# Antibody recognition of a Mut7-C RNase domain protein

The target is a Mut7-C RNase domain-containing protein from the archaeal class Thermoprotei.

Target sequence: MPADPRFIVDTMLGNLARWLRILGYDTLYNPTMEDWAIMRIAEKEKRVIVTRDVGLYRRAVKKGLEAVLVNDTEISDMIKTLAIKCKIRTHFDENDTRCPVCNGILRKTDSLVEVSGKVDPHIISSYKIYWICNSCGKVYWKGKHWKNIEKVLSPLTDASS

Its site combines loop residues (Asp10, Thr11 and Asn30 to Glu34) with helical ones (Asp35 to Ile38, Arg40, Ile41, Lys44 and Arg59). The binder is an antibody Fv.

Starting design: VH: EVQLVESGGGLVQPGGSLRLSCAASGFGGEDLIRHWVRQAPGKGLEWVAATSIHYNFSTYADSVKGRFTISADTSKNTAYLQMNSLRAEDTAVYYCARMVGTKSPDRTYWGQGTLVTVSS VL: DIQMTQSPSSLSASVGDRVTITCRASQSIDLDVAWYQQKPGKAPKLLIYSSDNLESGVPSRFSGSRSGTDFTLTISSLQPEDFATYYCQQYDDPYTFGQGTKVEIK

Co-folded model of the target and the binder:
Amino acid sequence: MPADPRFIVDTMLGNLARWLRILGYDTLYNPTMEDWAIMRIAEKEKRVIVTRDVGLYRRAVKKGLEAVLVNDTEISDMIKTLAIKCKIRTHFDENDTRCPVCNGILRKTDSLVEVSGKVDPHIISSYKIYWICNSCGKVYWKGKHWKNIEKVLSPLTDASS
Amino acid sequence: EVQLVESGGGLVQPGGSLRLSCAASGFGGEDLIRHWVRQAPGKGLEWVAATSIHYNFSTYADSVKGRFTISADTSKNTAYLQMNSLRAEDTAVYYCARMVGTKSPDRTYWGQGTLVTVSS
Amino acid sequence: DIQMTQSPSSLSASVGDRVTITCRASQSIDLDVAWYQQKPGKAPKLLIYSSDNLESGVPSRFSGSRSGTDFTLTISSLQPEDFATYYCQQYDDPYTFGQGTKVEIK
Repeated sequence: MPADPRFIVDTMLGNLARWLRILGYDTLYNPTMEDWAIMRIAEKEKRVIVTRDVGLYRRAVKKGLEAVLVNDTEISDMIKTLAIKCKIRTHFDENDTRCPVCNGILRKTDSLVEVSGKVDPHIISSYKIYWICNSCGKVYWKGKHWKNIEKVLSPLTDASS
Repeated sequence: EVQLVESGGGLVQPGGSLRLSCAASGFGGEDLIRHWVRQAPGKGLEWVAATSIHYNFSTYADSVKGRFTISADTSKNTAYLQMNSLRAEDTAVYYCARMVGTKSPDRTYWGQGTLVTVSS
Repeated sequence: DIQMTQSPSSLSASVGDRVTITCRASQSIDLDVAWYQQKPGKAPKLLIYSSDNLESGVPSRFSGSRSGTDFTLTISSLQPEDFATYYCQQYDDPYTFGQGTKVEIK
């Protein structure tokens, strides 16, 4: 079975990088990374380059690297482009998602020991289930941000249904 | 002000080891790529290595591959070049640099250089 | 890797002369070429980036151009302070310097 694609995202597409992580994809992003470094990392780690820069795209293709040129202005359209070209899923799975800040693996937990001191006490009193990043320790819960994720992604999942 | 400061150069015998440091200050945000460039006395510039401070990515010129190791400490904004199995031909001034790139075409910064002499 | 073949290795010229230095890339590299000036005992100084863009603070007598895989640095009217060694550098993948051109003023 083919493994999920892994991505490296050009400096201008930070918002898209966050959404790919939310969708569960291993996605590297750094706003200061130069094109030669993007191409070398993509080659070494077998990542798809995602860019708005025609120059980077052309150089990557010329060197035999996988690359996708993204011209869309709206995030939902960019996700559609990647669904067509890279076969990514467009539905959110709370059990298969990554930290949008650092790309780390998120783990569901109900442990107050793990979240205590990392979130406002009002959050602890309002929610029972959390997601914690194994790398940076950031904690998430089913609040406003979660509802915004579902709002953006739900229209995209109806293409074949 | 943006500064790159190399340290750790000196005299070492063939086969010996030396670690160079490149401390950065005055950079905005996360400027993650550092280069080492060397210049032997009376000779031209030679690119040696590059590292991404956050992504544990390193690449090396063929002339130093297997002998030099680059690393970084993000908490100190410092890159290191560990030089092992040194040879006479490694004698050079070693510069730490942030060099021009397609994303930063009008920005370049060079340290003052640190001399490494490999001699008996 | 991409080789940059720089010529000439040295030249002598008089103040006011037009000086041309050439680098040939071993393969197509678009516009990702820089030119540096280095004076004795100093770190290199960026003059030109992206083949023909003048770095801030660099005198307008310096210019760069590209024709295919040939890249050229031109000094339109050589000045006494232009005594230095000049290097081309590609930054397409990853970095390679030309061998350098020493410019001596007669």

Numbering is sequential along each chain. Antibody residues are marked VH or VL, and unmarked residues belong to the target. Each mutant is compared with the baseline, the best design up to that point. All structures and outcomes are model predictions, so experiments might show different effects on binding.

## The heavy-chain loops

In VH K103Y/S104G, the original lysine forms salt bridges with Asp10 and Asp35 and rests against Thr11 and Glu34, and both original residues hydrogen-bond to Glu34. The calculation disfavors this mutant and cannot place it reliably. Losing a positive charge between two carboxylates is a plausible cause, although the mutations are not tested separately.

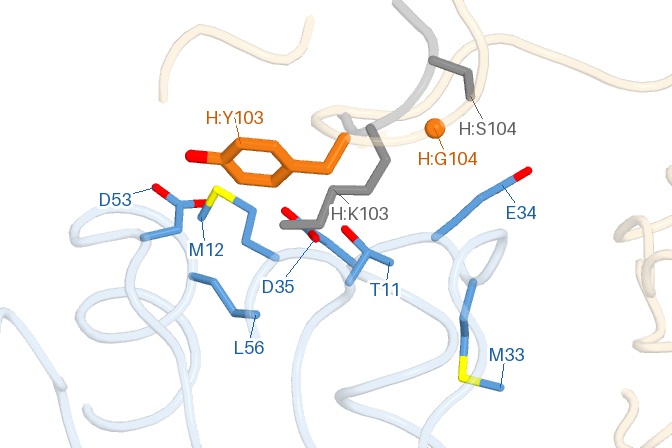
VH K103Y/S104G near Thr11, Glu34 and Asp35, with old side chains gray, new ones orange and target residues blue. Dashes in these pictures mark polar contacts in a single prediction; the discussion ignores those that don't recur across predictions.

VH D31S/Y55P/S104L replaces an aspartate that grazes Thr32, the serine bonded to Glu34, and a tyrosine that lies against Leu28, Asn30 and Met33 while bonding to the target backbone. It is disfavored, and no dependable complex emerges. Proline offers neither the aromatic ring nor the hydroxyl, which may contribute.

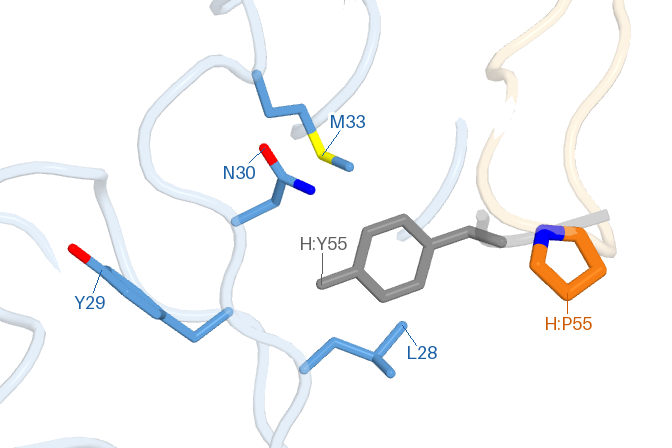
VH Y55P, laid onto the baseline pose, beside Leu28, Tyr29, Asn30 and Met33.

In VH E30D/F57V, the glutamate initially makes a backbone hydrogen bond with Thr32, and the phenylalanine contacts Trp36, Arg40 and Ile41. The pair is strongly favored by the calculation and becomes the baseline. VH Asp30 rests against Thr32, VH Val57 covers Ala37, Arg40 and Ile41, and new hydrogen bonds join VH Tyr55 to Asn30 and VH Thr102 to Asp35. The smaller side chains may let the loops settle more closely, though neither can be credited alone.

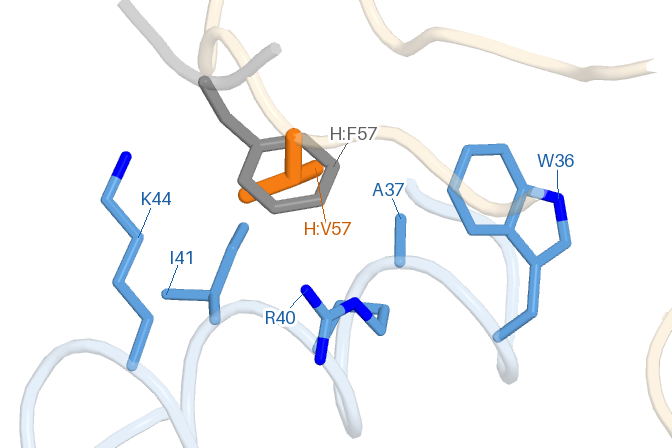
VH F57V beside Trp36, Ala37, Arg40 and Ile41.

VH V57N/T59V/K103R alters that valine, a threonine touching Trp36, and the lysine bridging Asp10 and Asp35. The calculation strongly disfavors the combination, leaving its binding geometry uncertain. Asparagine may be too polar for the helix face, or arginine may fit the acidic site poorly despite keeping the charge.

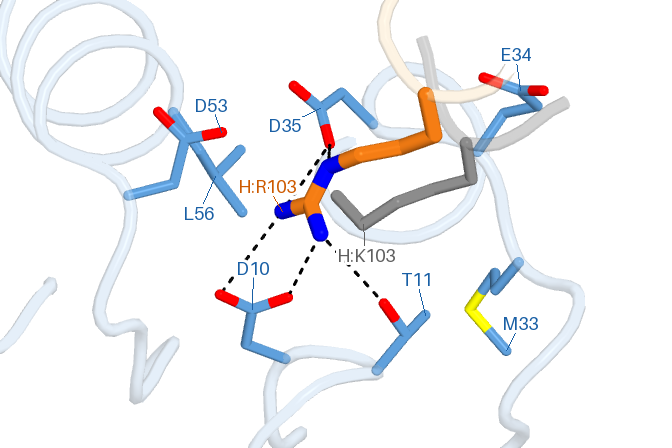
VH K103R near Asp10, Glu34 and Asp35.

## Around Glu34, Asp35 and the adjoining helix

VH S104T exchanges the serine that bonds to Glu34 through both backbone and side chain. The calculation has no clear preference, so the baseline stands. Threonine keeps these bonds, suggesting that its hydroxyl serves equally well and its extra methyl group adds little.

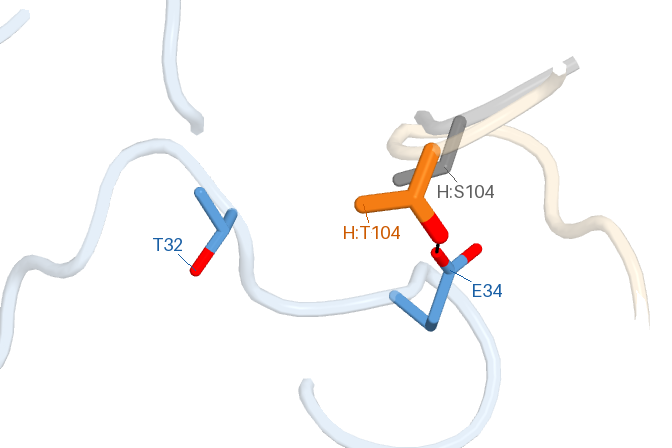
VH S104T beside Thr32 and Glu34.

VH S104N/VL P94V changes the same serine and a proline now only brushing Trp36. This mutant is neither favored nor disfavored, and is not retained. The asparagine merely skims Thr32 and Glu34, the valine finds no lasting contact, and VH Thr102 releases Asp35. A new salt bridge from VL Asp93 to Arg59 may compensate.

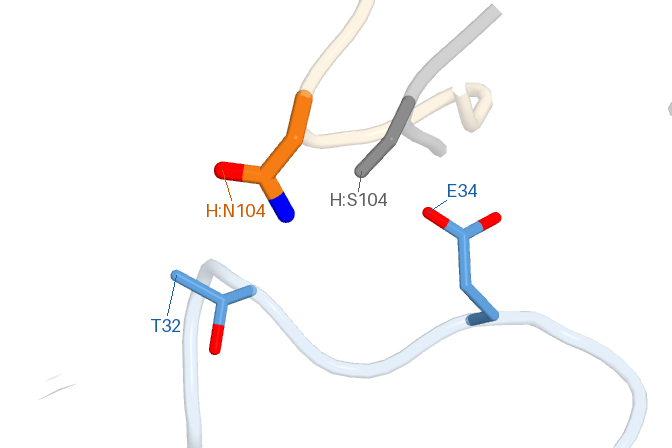
VH S104N beside Thr32 and Glu34.

In VH S58A/T102N, the serine has a backbone hydrogen bond with Arg40, while the threonine bonds to Glu34 and Asp35. The outcome is essentially unchanged, and the baseline is kept. Both new residues preserve the backbone bonds to Arg40 and Glu34, and asparagine still leans on Asp35. Such bonds need no particular side chain, which probably explains the tolerance.

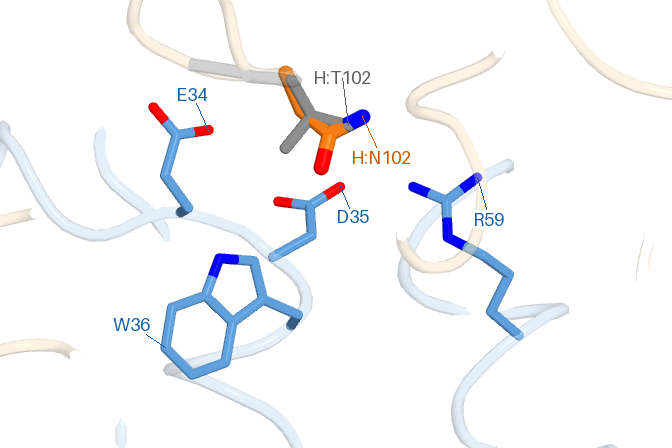
VH T102N near Glu34, Asp35 and Arg59.

VH T51V/G101Y/T102R replaces that threonine again, along with VH Thr51 and VH Gly101, which lightly touch Trp36 and Glu34 respectively. The mutant comes out about level and is set aside. Valine remains marginal, tyrosine lies against Met33 and Glu34, and arginine forms salt bridges with Asp35 and Asp53. These gains may be offset by repulsion from Arg59 and by lost hydrogen bonds at VH Tyr55 and VH Lys103.

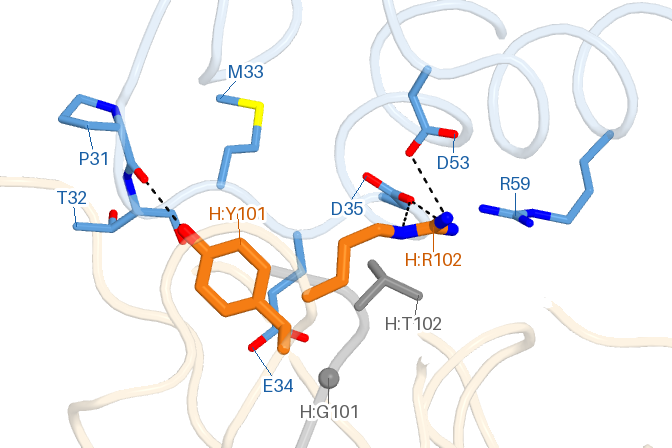
VH G101Y/T102R among Met33, Glu34, Asp35, Asp53 and Arg59.

VH N56W substitutes an asparagine that makes a backbone hydrogen bond with Lys44. The calculation is indifferent, and asparagine stays. Tryptophan scarcely reaches Lys44, while VL Asp30 gains a salt bridge to Arg59. The large ring apparently finds little surface to cover.

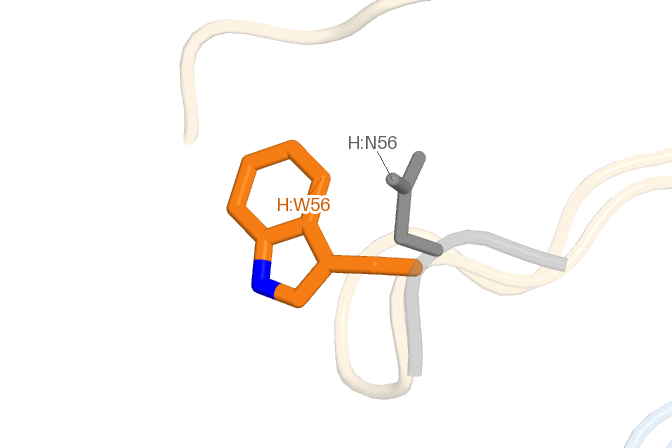
VH N56W, with no target residue close enough to draw.

## CDR-H3 and the acidic patch

VH I33G/K103Y/S104G changes an isoleucine resting on Glu34, the lysine paired with Asp10 and Asp35, and the serine bonded to Glu34. It is strongly disfavored by the calculation, with no trustworthy bound arrangement. Loss of the charge and added flexibility from the glycines could both contribute.

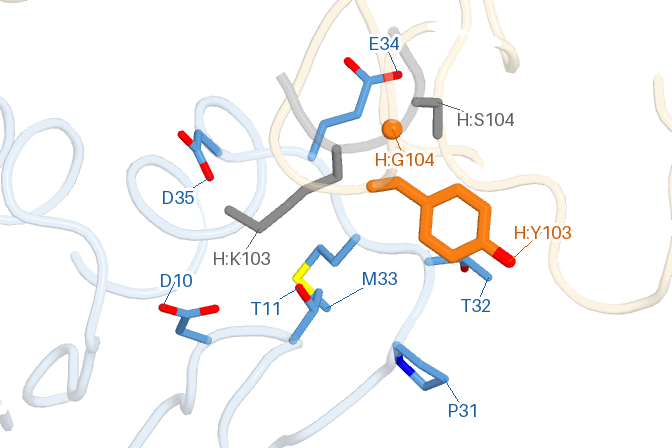
VH K103Y/S104G near Asp10, Glu34 and Asp35.

VH S52D/S58T/K103Y replaces the same lysine together with two serines, the first grazing Trp36 and Ala37 and the second bonded through the backbone to Arg40. The calculation strongly disfavors it and settles on no reliable orientation. Removal of VH Lys103 recurs among the disfavored mutants, suggesting an anchoring role, although other mutations always accompany it.

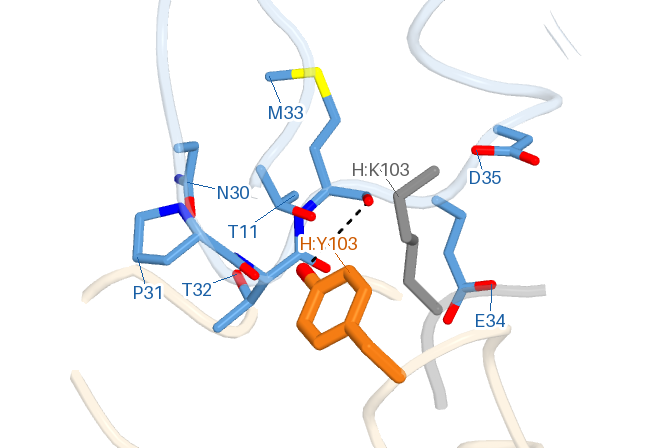
VH K103Y near Thr11, Met33, Glu34 and Asp35.

VH T102K changes only the threonine hydrogen-bonded to Glu34 and Asp35. Favored by the calculation, it joins the baseline. Lysine keeps the backbone bond to Glu34 and forms salt bridges with Asp35 and Asp53, which seem to outweigh its closeness to Arg59. Arginine makes the same bridges without a net gain, perhaps because of its different shape or its companion mutations.

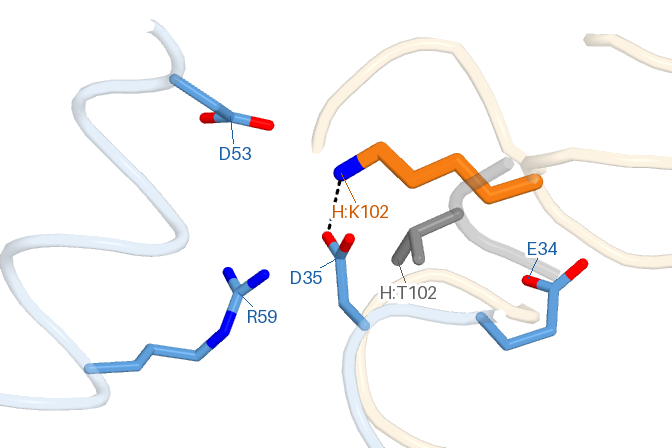
VH T102K among Glu34, Asp35, Asp53 and Arg59.

## The rim and flanking loop positions

VH H54K/VH P105V/VL N53S alters residues with no persistent target contact. The calculation favors the set, which is carried into the baseline. The replacements make no steady contact either. Elsewhere, VH Ser104 regains a hydrogen bond to Glu34 that was lost with VH T102K, and VH Lys103 loses one to Thr11. These contacts do not explain the gain.

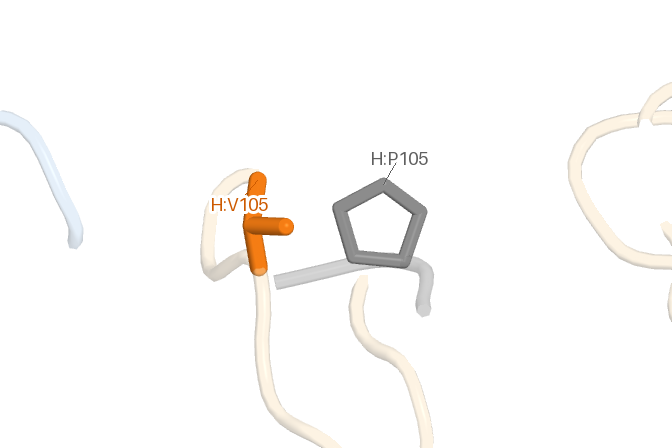
VH P105V, with the old binder laid onto the new pose and no target residue close enough to draw.

In VH V57L/S104R, the valine starts against Ala37, Arg40 and Ile41, and the serine is bonded to Glu34. This pair is disfavored. Leucine keeps the same partners, but VH Ala50 leaves Trp36 and VH Asn56 loses its bond to Lys44. Arginine trades the Glu34 bonds for contact with Thr32. Extra bulk at either position may displace the loops.

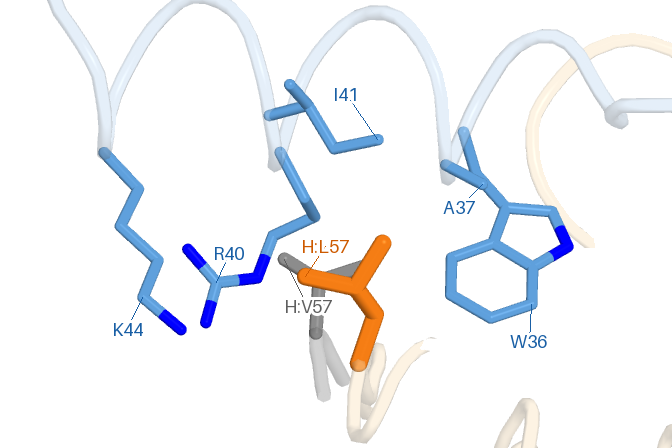
VH V57L beside Ala37, Arg40, Ile41 and Lys44.

VH G101I adds a side chain where glycine only grazes Glu34. The calculation disfavors it. Isoleucine contacts Thr32 and Glu34, but VH Lys102 loses its backbone bond to Glu34 and VH Lys103 withdraws from Thr32 and Met33. The mutant with tyrosine here also loses a backbone bond to Glu34, so bulk at this position may distort the loop.

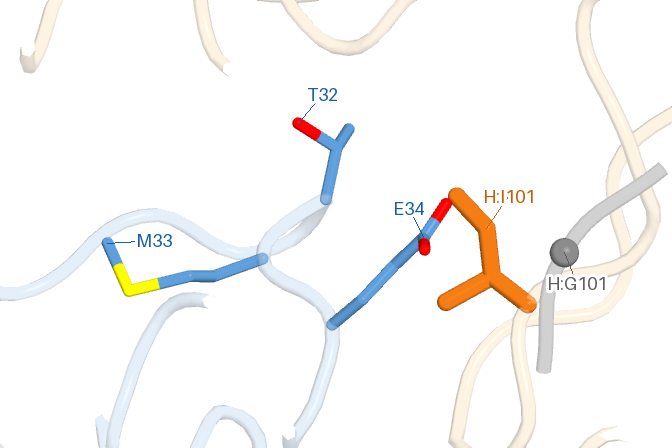
VH G101I beside Thr32, Met33 and Glu34.

## The interface as a whole

The best design combines VH E30D/H54K/F57V/T102K/P105V with VL N53S. It is strongly favored over the starting design, and its interface is predicted with moderate confidence.

Final design: VH: EVQLVESGGGLVQPGGSLRLSCAASGFGGDDLIRHWVRQAPGKGLEWVAATSIKYNVSTYADSVKGRFTISADTSKNTAYLQMNSLRAEDTAVYYCARMVGKKSVDRTYWGQGTLVTVSS VL: DIQMTQSPSSLSASVGDRVTITCRASQSIDLDVAWYQQKPGKAPKLLIYSSDSLESGVPSRFSGSRSGTDFTLTISSLQPEDFATYYCQQYDDPYTFGQGTKVEIK

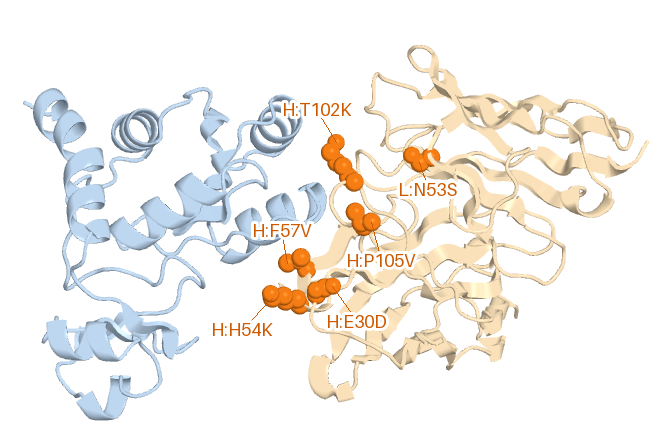
The final complex, with the target pale blue, the binder pale orange and side chains that differ from the start as orange spheres.

The predictions favor lysines facing the acidic patch: VH Lys103 toward Asp10 and Asp35, and VH Lys102 beside it. The latter is the only mutation favored in isolation, although its salt bridges are not evident in the final model. Backbone bonds from VH positions 102 to 104 hold Glu34, and small polar residues appear to suit VH position 104.

On the helix, the predictions favor a compact nonpolar residue at VH position 57, introduced together with aspartate at VH position 30. Trp36 is enclosed by VH Ile33, VH Ala50, VH Thr59, VL Pro94 and VL Tyr95. VH Tyr55 supplies a hydrogen bond to Asn30 and a ring against Met33 and Ile41, while VL Asp93 pairs with Arg59.

Bulk at VH position 101 is best avoided. On the less direct evidence of combined mutations, so are replacing VH Lys103, proline at VH position 55, polar or larger residues at VH position 57, and glycine or large side chains at VH position 104.